Antibody variants against a glutaredoxin domain-containing protein

The binder, an antibody Fv, covers a largely nonpolar surface of a glutaredoxin domain-containing protein. A proline and a phenylalanine at the start of a helix sit in the middle of this surface, with loops and the edges of strands around them.

Target sequence: MAKVIMYTTVTCPFCKMQKDYLNSKNIQFSEILVDENPDEAQKMIEISGQMGVPFTIITKDNGLQENILGFDKARIDAALGLANSE

Starting design: VH: QVQLVQSGAEVKKPGSSVKVSCKASGYTFKNSWIEWVRQAPGQGLEWMGIIDPAVGNIDYNQRFKGRVTITADESTSTAYMELSSLRSEDTAVYYCARAKVIGPPDDDLWGQGTLVTVSS VL: DIVMTQTPLSLSVTPGQPASISCRSSQSLLDDNGDLLLHWYLQKPGQSPQLLIYEASNRASGVPDRFSGSGSGTDFTLKISRVEAEDVGVYYCMQLLETPFTFGQGTKLEIK

Modelled complex:
């Protein structure tokens, strides 16, 4: 089972869209809220090389990681092995 | 100086299109979202949509039913809003505003506004 | 869409007196993290809107402490403890819980 970690902020509309999408697919995820947590914001920037949210780390069952910037449905679907969605 | 500078006022005929520009300076363009808000004369504020210039994520107010297109050009640090099939009720001042990505949303940056007048 | 309803739609206030503006949302603006996603803006005559209060109760940078915000769930209040001449304009609440983000109708504040 893939592990999904999502870095977000309080007012991020694309983060809400992505969470709604994952919930609609019954995908469990951990959320790390960074806007008032500078240590977590720094960790995200070090991993991703940039400041944008959502930033998603998907660790697949084989241990490979996908680092996904923004709400990129195609990459999320591919990393999680999801079928066509409507 | 940190600012958003919009293109000048426009007068348009019904059925045509308008494209308003919003040039950012004094900050890293990809580090903030850009929102578009309009205000008809004597009326309140209406949110039109938002773009993340870093990745091209966009969300539109569906009230505009595909008539609005929001884009961004990183190389010129400029966002654009295009409204097609113009009607007289589209007469308004169109604003762009920067929305902060990280940190508390405690500061604010708006363009000066662009008056678009639609008249036959 | 979340509907935002402001009252009153206009106010006329003697300088130095308090003012209070209410904003009601059609659904709770409390997010999963316990934050109230409601902002207050002031649009002075001939100007772009400017942020006054973010997340219901926090003053934006440079906003005087005579401005305060409060609220819970669906009911929000902006208070000005002592109105000054530069406070003239139209006040808007805005919800940021879900898109499309929506504004109240505005409250025009005038000095008498």
């Amino acid at each position: 089972m893939a592990k999904v970690i999502m870095y977000t902020t309080v007012t991020c509309p694309f983060c809400k869209m992505q969470k709604d999408y994952l919930n609609s697919k019954n995908i469990q995820f951990s959320e790390i809220l960074v806007d008032e947590n500078p240590d977590e914001a720094q960790k995200m920037i070090e991993i991703s090389g940039q400041m944008g949210v959502p930033f998603t780390i998907i660790t697949k069952d084989n241990g490979l990681q996908e680092n996904i910037l923004g709400f990129d449905k195609a990459r999320i679907d591919a990393a999680l092995g999801l079928a066509n969605s409507e | 100086q940190v600012q958003l500078v919009q293109s000048g006022a426009e007068v348009k005929k019904p059925g045509s299109s308008v494209k308003v520009s919003c040039k950012a300076s004094g900050y890293t363009f990809k580090n903030s979202w850009i929102e578009w808000v309009r205000q008809a004369p004597g009326q309140g504020l209406e949110w039109m949509g938002i773009i993340d210039p870093a990745v091209g994520n966009i969300d539109y107010n569906q009230r505009f039913k595909g008539r609005v297109t929001i884009t961004a050009d990183e190389s010129t640090s400029t966002a654009y809003m295009e409204l097609s099939s113009l009607r007289s009720e589209d007469t308004a001042v169109y604003y762009c505003a920067r929305a902060k990505v990280i940190g508390p949303p405690d500061d604010d940056l708006w363009g000066q506004g662009t008056l678009v007048t639609v008249s036959s | 869409d979340i509907v935002m309803t402001q009252t009153p739609l206009s106010l006329s206030v003697t300088p130095g007196q308090p003012a209070s503006i209410s904003c009601r949302s059609s659904q709770s603006l409390l997010d999963d993290n316990g934050d109230l996603l409601l902002h207050w803006y002031l649009q002075k005559p001939g100007q772009s809107p400017q942020l006054l209060i973010y997340e219901a109760s926090n003053r934006a940078s440079g906003v005087p402490d005579r401005f305060s915000g409060s609220g819970s769930g669906t009911d929000f209040t902006l208070k000005i403890s002592r109105v000054e001449a530069e406070d003239v304009g139209v006040y808007y609440c805005m919800q940021l819980l879900e898109t499309p983000f929506t504004f109240g109708q505005g409250t025009k504040l005038e000095i008498k």

The structures and all effects on binding described here are computed by a structure prediction model, and none was measured in a laboratory. Binder residues carry H: for the heavy chain or L: for the light chain, and numbered residues without a prefix belong to the target. Numbering is sequential along each chain. Each candidate is made from the current lead, the best design so far, and compared with it.

1. Changing H:isoleucine 50 to tryptophan and L:phenylalanine 101 to leucine makes the modelled interaction far weaker. In the starting design, H:Ile50 in CDR-H2 rests against Pro13 and Phe14, and L:Phe101 in CDR-L3 also meets Pro13. The candidate cannot be placed reliably on the target, so its contacts are unknown. A bulky indole may crowd the helix, or leucine may leave a gap, but the two effects cannot be separated. The starting design remains the current lead.

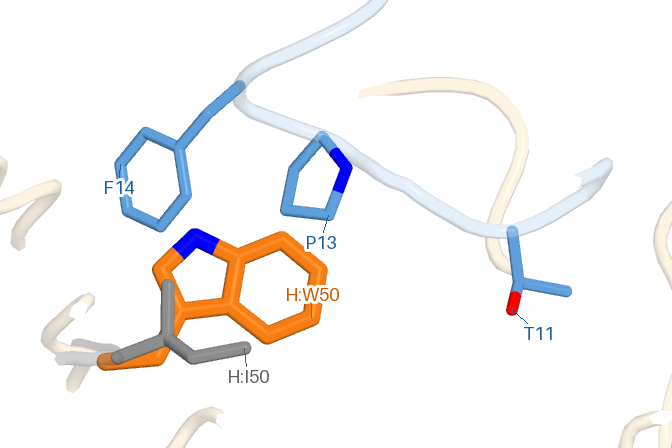
H:isoleucine 50 to tryptophan beside Thr11, Pro13 and Phe14, with the old side chain gray, the new one orange and target residues blue. The close-ups each come from a single predicted structure, whose polar contacts are dashed; a bond that most other predictions lack is treated as absent in the text.

2. With L:glutamate 98 to aspartate, the candidate is about level by the score. This CDR-L3 residue only grazes Lys16 at either length. The edit preserves the negative charge and alters a marginal contact, which probably explains why so little changes. It is not kept.

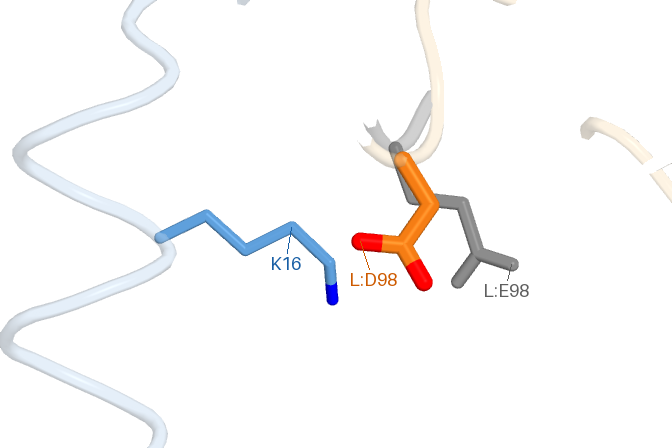
L:glutamate 98 to aspartate, shown with Lys16.

3. Editing H:tryptophan 33 to phenylalanine leaves predicted binding about the same. In CDR-H1, the tryptophan spans Cys12, Pro13, Phe14 and Val53. The smaller ring gives up Pro13, while elsewhere H:Val101 gains contact with Val53 and L:Leu96 with Thr11. These gains may offset the loss in this setting. The current lead keeps its tryptophan.

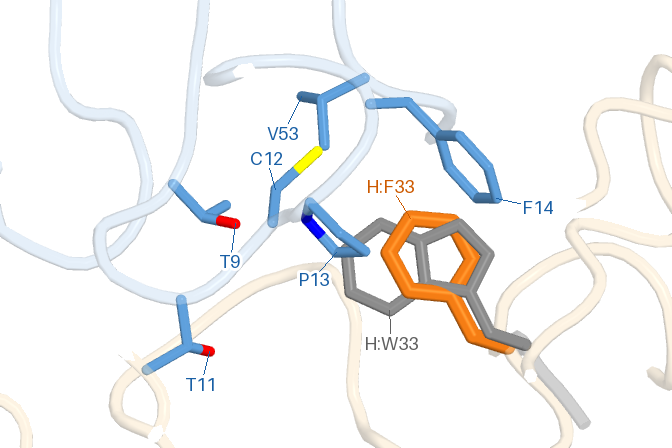
H:tryptophan 33 to phenylalanine among Thr11, Cys12, Pro13, Phe14 and Val53.

4. The candidate with L:asparagine 33 to leucine is expected to be a stronger binder. The asparagine, in CDR-L1, lies against the target's Leu33. Leucine holds that contact and also reaches Val10 and Asp35. A nonpolar side chain plausibly suits the target's valine and leucine better than an amide, which is costly to remove from water. This candidate becomes the current lead.

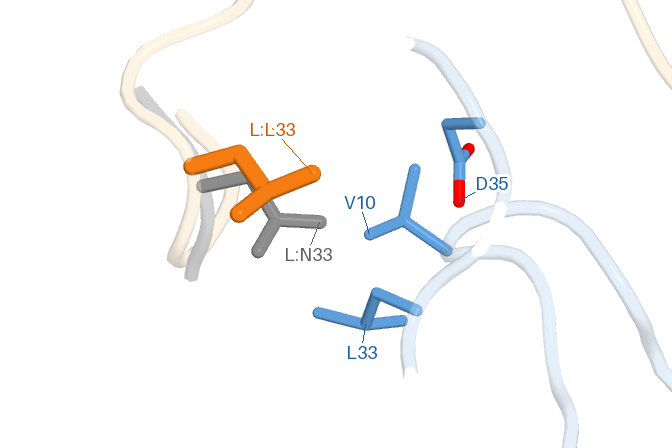
L:asparagine 33 to leucine near the target's Val10, Leu33 and Asp35, with the old binder laid onto the new pose.

5. On changing L:phenylalanine 101 to tyrosine, the modelled interaction gets stronger. In the current lead, this CDR-L3 phenylalanine only brushes Thr11, whereas tyrosine forms a hydrogen bond to the Thr11 backbone. The likely benefit is that the added hydroxyl finds a polar partner in the target's loop while the aromatic ring is preserved. The edit is carried forward alongside L:Leu33.

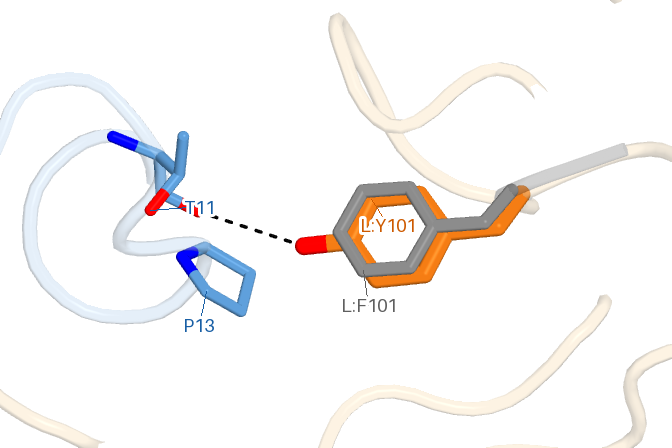
L:phenylalanine 101 to tyrosine, shown with Thr11 and Pro13.

6. Pairing H:asparagine 31 to leucine with H:asparagine 57 to leucine gives a candidate far inferior by the score. H:Asn31 in CDR-H1 makes only glancing contact with Met51, but H:Asn57 in CDR-H2 lies against Phe14 and Phe71 and hydrogen bonds to the Phe71 backbone. The prediction yields no trustworthy arrangement for the new complex. Leucine's side chain cannot make that bond, which casts suspicion on the CDR-H2 edit, although neither edit is tested alone. Both are dropped.

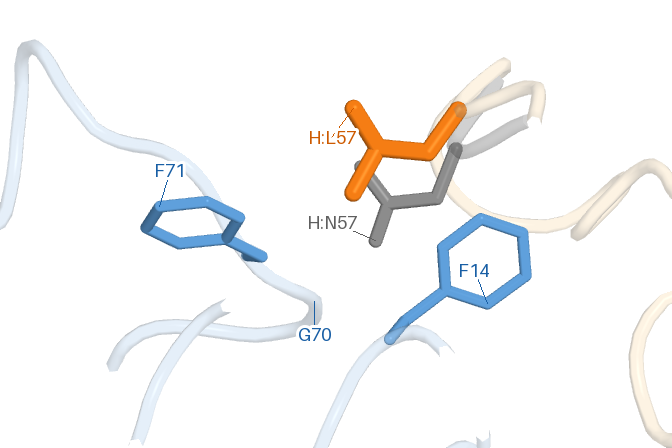
H:asparagine 57 to leucine beside Phe14, Gly70 and Phe71.

7. Returning L:leucine 33 to asparagine weakens the modelled interaction. Here the leucine sits against Val10 and Asp35, and asparagine manages only a faint contact with Glu36. The result agrees with candidate 4 and suggests that nonpolar packing at this edge remains useful with L:Tyr101 present. Leucine stays.

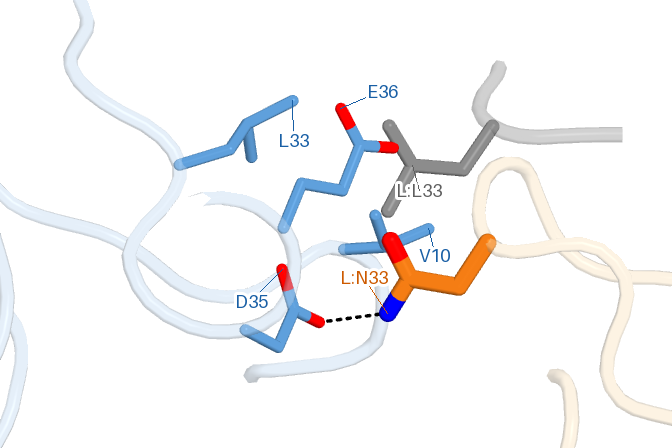
L:leucine 33 to asparagine with the target's Val10, Leu33, Asp35 and Glu36.

8. A candidate combining H:isoleucine 51 to asparagine and L:tyrosine 101 to phenylalanine is expected to be a weaker binder. The CDR-H2 residue hardly reaches Phe14 in either form, while removing the tyrosine hydroxyl ends the hydrogen bond to the Thr11 backbone. Given candidate 5, the light chain edit could account for the decline by itself, and the part played by H:Asn51 is unknown. Neither edit is kept.

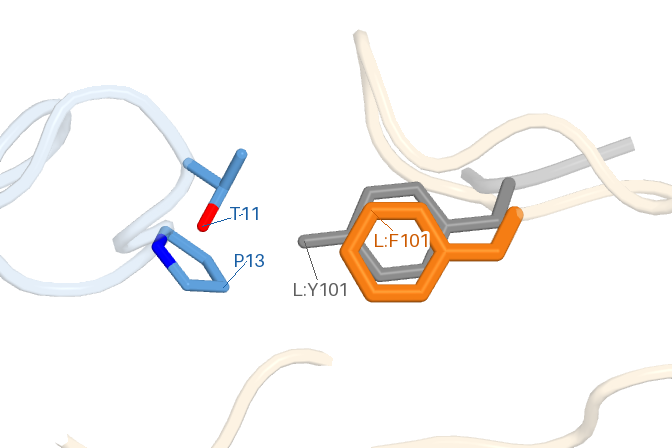
L:tyrosine 101 to phenylalanine next to Thr11 and Pro13.

9. H:tryptophan 33 to phenylalanine, now made with L:Leu33 and L:Tyr101 in place, is inferior by the score. Phenylalanine retains Cys12 and Phe14 but loses both Pro13 and Val53, and the extra contacts seen in candidate 3 do not appear. Tolerance of the smaller ring therefore seems to depend on the surrounding interface. The current lead is unchanged.

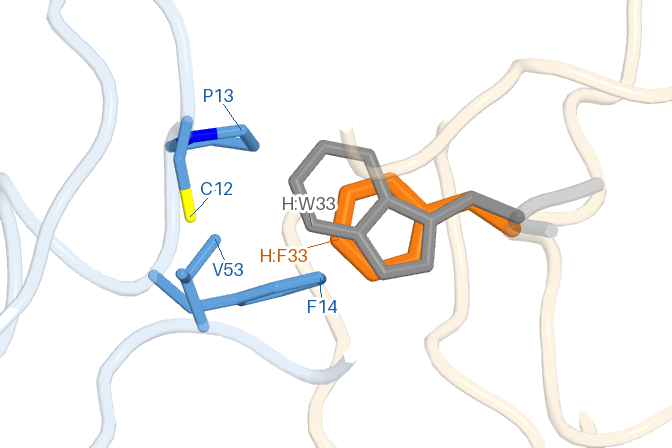
H:tryptophan 33 to phenylalanine against Cys12, Pro13, Phe14 and Val53.

10. With H:alanine 54 to leucine and L:aspartate 35 to histidine, the candidate is superior by the score. In CDR-H2, alanine scarcely reaches Gln50, while leucine packs against both Gln50 and Leu69. In CDR-L1, aspartate has no consistent partner, while histidine meets Val10 and Glu36 and hydrogen bonds to the latter. Longer nonpolar reach and the removal of a carboxylate near an acidic loop could both help, but their shares are unknown. Elsewhere, H:Ile50 gains contact with Pro13 as H:Asp59 loses it, L:Leu33 lets go of Val10 and Asp35, and L:Asp32 comes close to the similarly charged Glu31. Both edits enter the current lead.

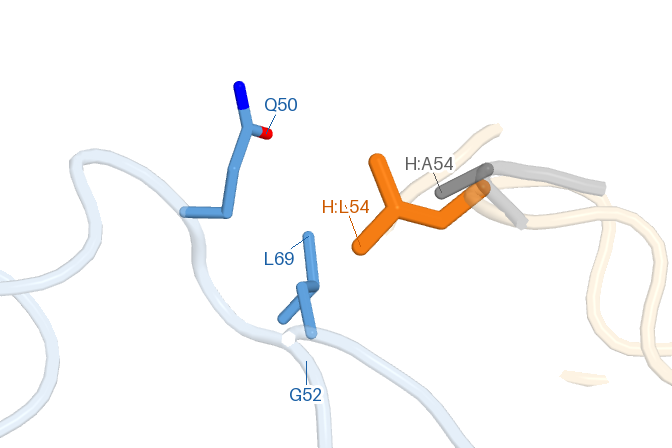
H:alanine 54 to leucine, shown with Gln50, Gly52 and Leu69.

11. After the edit of H:tryptophan 33 to tyrosine, the modelled interaction gets weaker. Tyrosine stays on Pro13 and Phe14 but loses Cys12 and Val53. The packing of H:Val101 with Gly52 and of L:His35 with Glu36 also disappears, as does the bond from L:Tyr101 to Thr11. Like phenylalanine, this single ring appears too small to cover the whole patch that the indole spans. Tryptophan is retained.

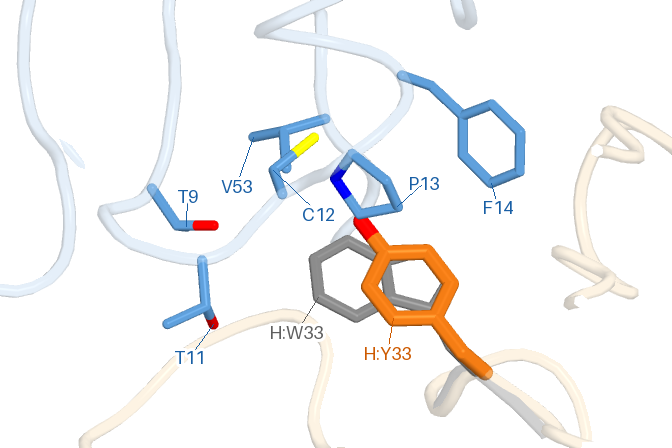
H:tryptophan 33 to tyrosine among Thr11, Cys12, Pro13, Phe14 and Val53.

12. Changing H:leucine 54 to valine is expected to give a far weaker binder. Leucine bridges Gln50 and Leu69, whereas valine makes no lasting contact with the target. Valine is shorter and branches next to the backbone, so it may lack the reach or sit poorly in the loop. Lost contacts alone do not explain so large a drop, since earlier leads manage with alanine here. The edit is discarded.

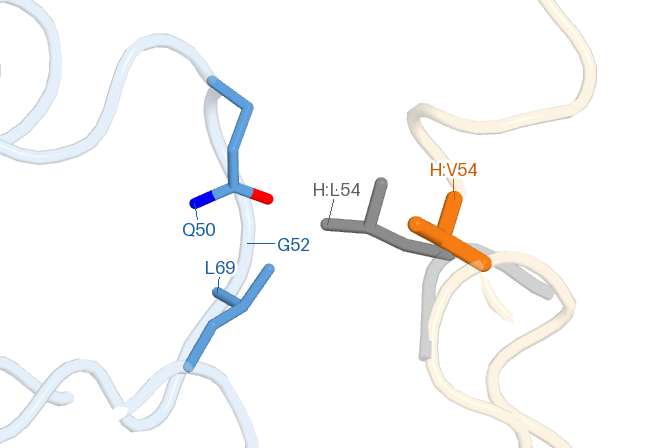
H:leucine 54 to valine beside Gln50, Gly52 and Leu69.

13. Together, H:asparagine 31 to valine and H:leucine 54 to asparagine make a candidate that is inferior by the score. H:Asn31 rests on Met51 in the current lead, and valine only skims it. H:Asn54 hydrogen bonds to Gln50 but gives up leucine's packing with Gln50 and Leu69. The new bond apparently does not repay the lost packing, though either edit could be responsible. Neither is carried forward.

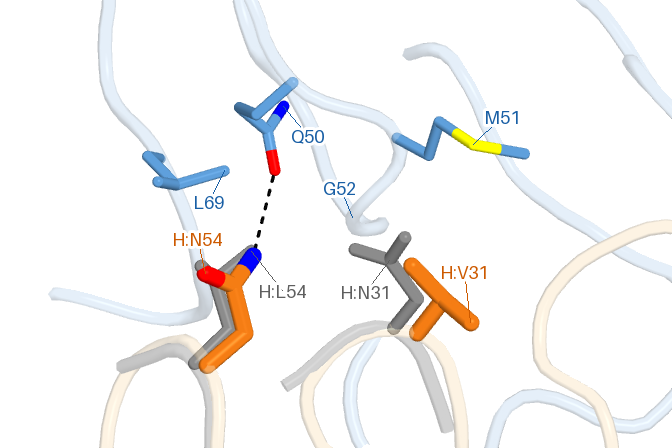
H:leucine 54 to asparagine and H:asparagine 31 to valine with Gln50, Met51, Gly52 and Leu69.

14. The edits H:valine 55 to threonine and L:leucine 97 to isoleucine leave the modelled interaction about as strong as before. Threonine resembles valine in shape and keeps the CDR-H2 contacts with Leu69 and Gly70, and either CDR-L3 residue just grazes Lys16. H:Trp33 gains Thr11, while H:Val101 loses Gly52, L:His35 loses its packing with Glu36, and L:Tyr101 loses its bond to Thr11. Those same losses occur in candidate 11, so they need not be costly by themselves. The current lead stands.

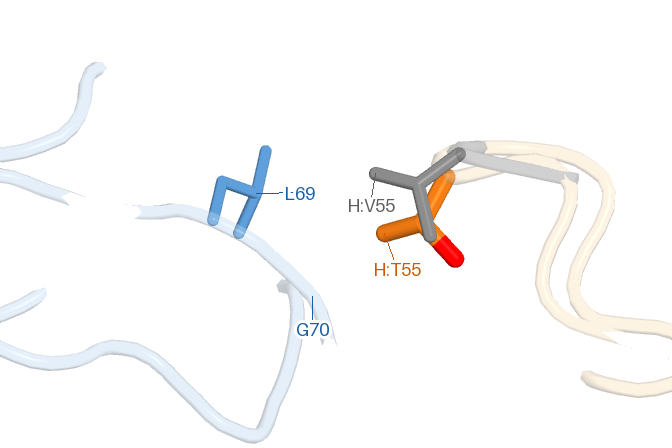
H:valine 55 to threonine next to Leu69 and Gly70.

15. For L:leucine 37 to threonine, predicted binding is essentially unchanged. This CDR-L1 leucine lightly touches Val10 and Thr11, and threonine has no regular partner. The loop's contacts shift: L:Asp31 and L:Leu33 pick up Val10 as L:His35 leaves it, L:Leu33 regains Asp35, and L:Asp32 is no longer close to Glu31. The loop seems to have several comparable ways of covering this edge. The edit is not adopted.

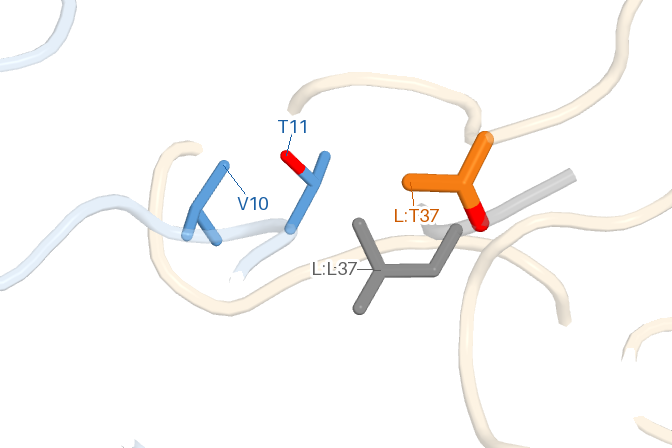
L:leucine 37 to threonine, shown with Val10 and Thr11.

16. Changing L:leucine 33 to tyrosine gives a near tie by the score. Tyrosine keeps the contact with the target's Leu33 and adds packing and a hydrogen bond with Glu31. L:Asp32 no longer sits near Glu31, but H:Val101 loses Gly52 and L:His35 loses its packing with Glu36. Gains and losses may cancel, with the ring supplying nonpolar surface much as leucine does. The current lead keeps leucine.

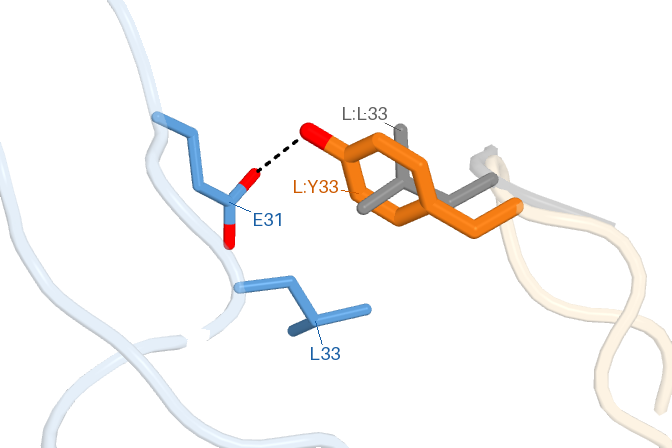
L:leucine 33 to tyrosine beside the target's Glu31 and Leu33.

17. With H:isoleucine 50 to leucine, the candidate is expected to be a weaker binder. Both isomers lie against Pro13 and Phe14. Elsewhere, H:Lys30 gains a hydrogen bond to Gln50, and the close approach of L:Asp32 to Glu31 disappears. These contacts do not explain the decline, which may reflect a finer preference for isoleucine's shape. The edit is dropped.

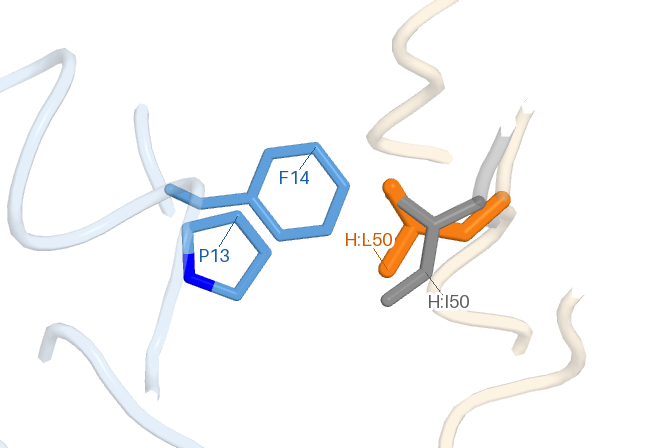
H:isoleucine 50 to leucine against Pro13 and Phe14.

The best design overall is candidate 10, which differs from the start by H:Leu54, L:Leu33, L:His35 and L:Tyr101. It is far superior to the start by the score, and its interface is predicted with confidence.

Final design: VH: QVQLVQSGAEVKKPGSSVKVSCKASGYTFKNSWIEWVRQAPGQGLEWMGIIDPLVGNIDYNQRFKGRVTITADESTSTAYMELSSLRSEDTAVYYCARAKVIGPPDDDLWGQGTLVTVSS VL: DIVMTQTPLSLSVTPGQPASISCRSSQSLLDDLGHLLLHWYLQKPGQSPQLLIYEASNRASGVPDRFSGSGSGTDFTLKISRVEAEDVGVYYCMQLLETPYTFGQGTKLEIK

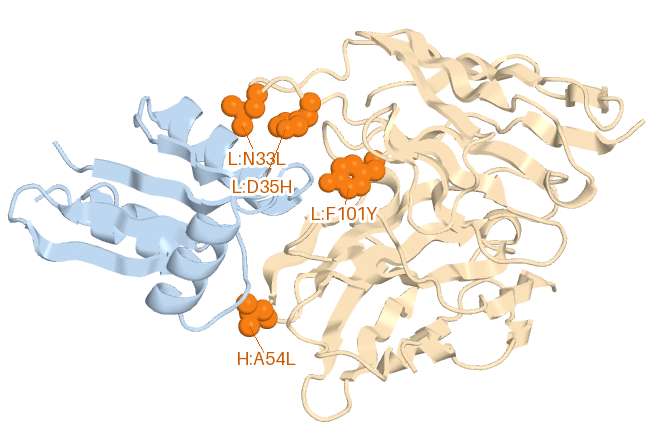
The whole final complex, with the target pale blue, the binder pale orange and the side chains that differ from the start as orange spheres.

At the centre of this surface, the predictions favor closely fitted nonpolar side chains: the broad indole of H:Trp33 across Cys12, Pro13, Phe14 and Val53, and H:Ile50 against Pro13 and Phe14. Around it, the preferred designs offer polar groups to the target's loop backbones, through H:Asn57 at Phe71 and L:Tyr101 at Thr11. At the edges, the predictions favor the reach of H:Leu54 toward Gln50 and Leu69, and leucine or tyrosine at L:33 facing the target's Leu33. L:His35 suits the acidic Glu36, although its benefit is never isolated.

The predictions argue against a smaller ring at H:33, leucine at H:50, valine at H:54, asparagine at L:33 and phenylalanine at L:101. Tryptophan at H:50 and leucine at H:57 are also suspect, on the evidence of paired edits only. The edits tried at H:55, L:37, L:97 and L:98 are tolerated but bring no predicted gain.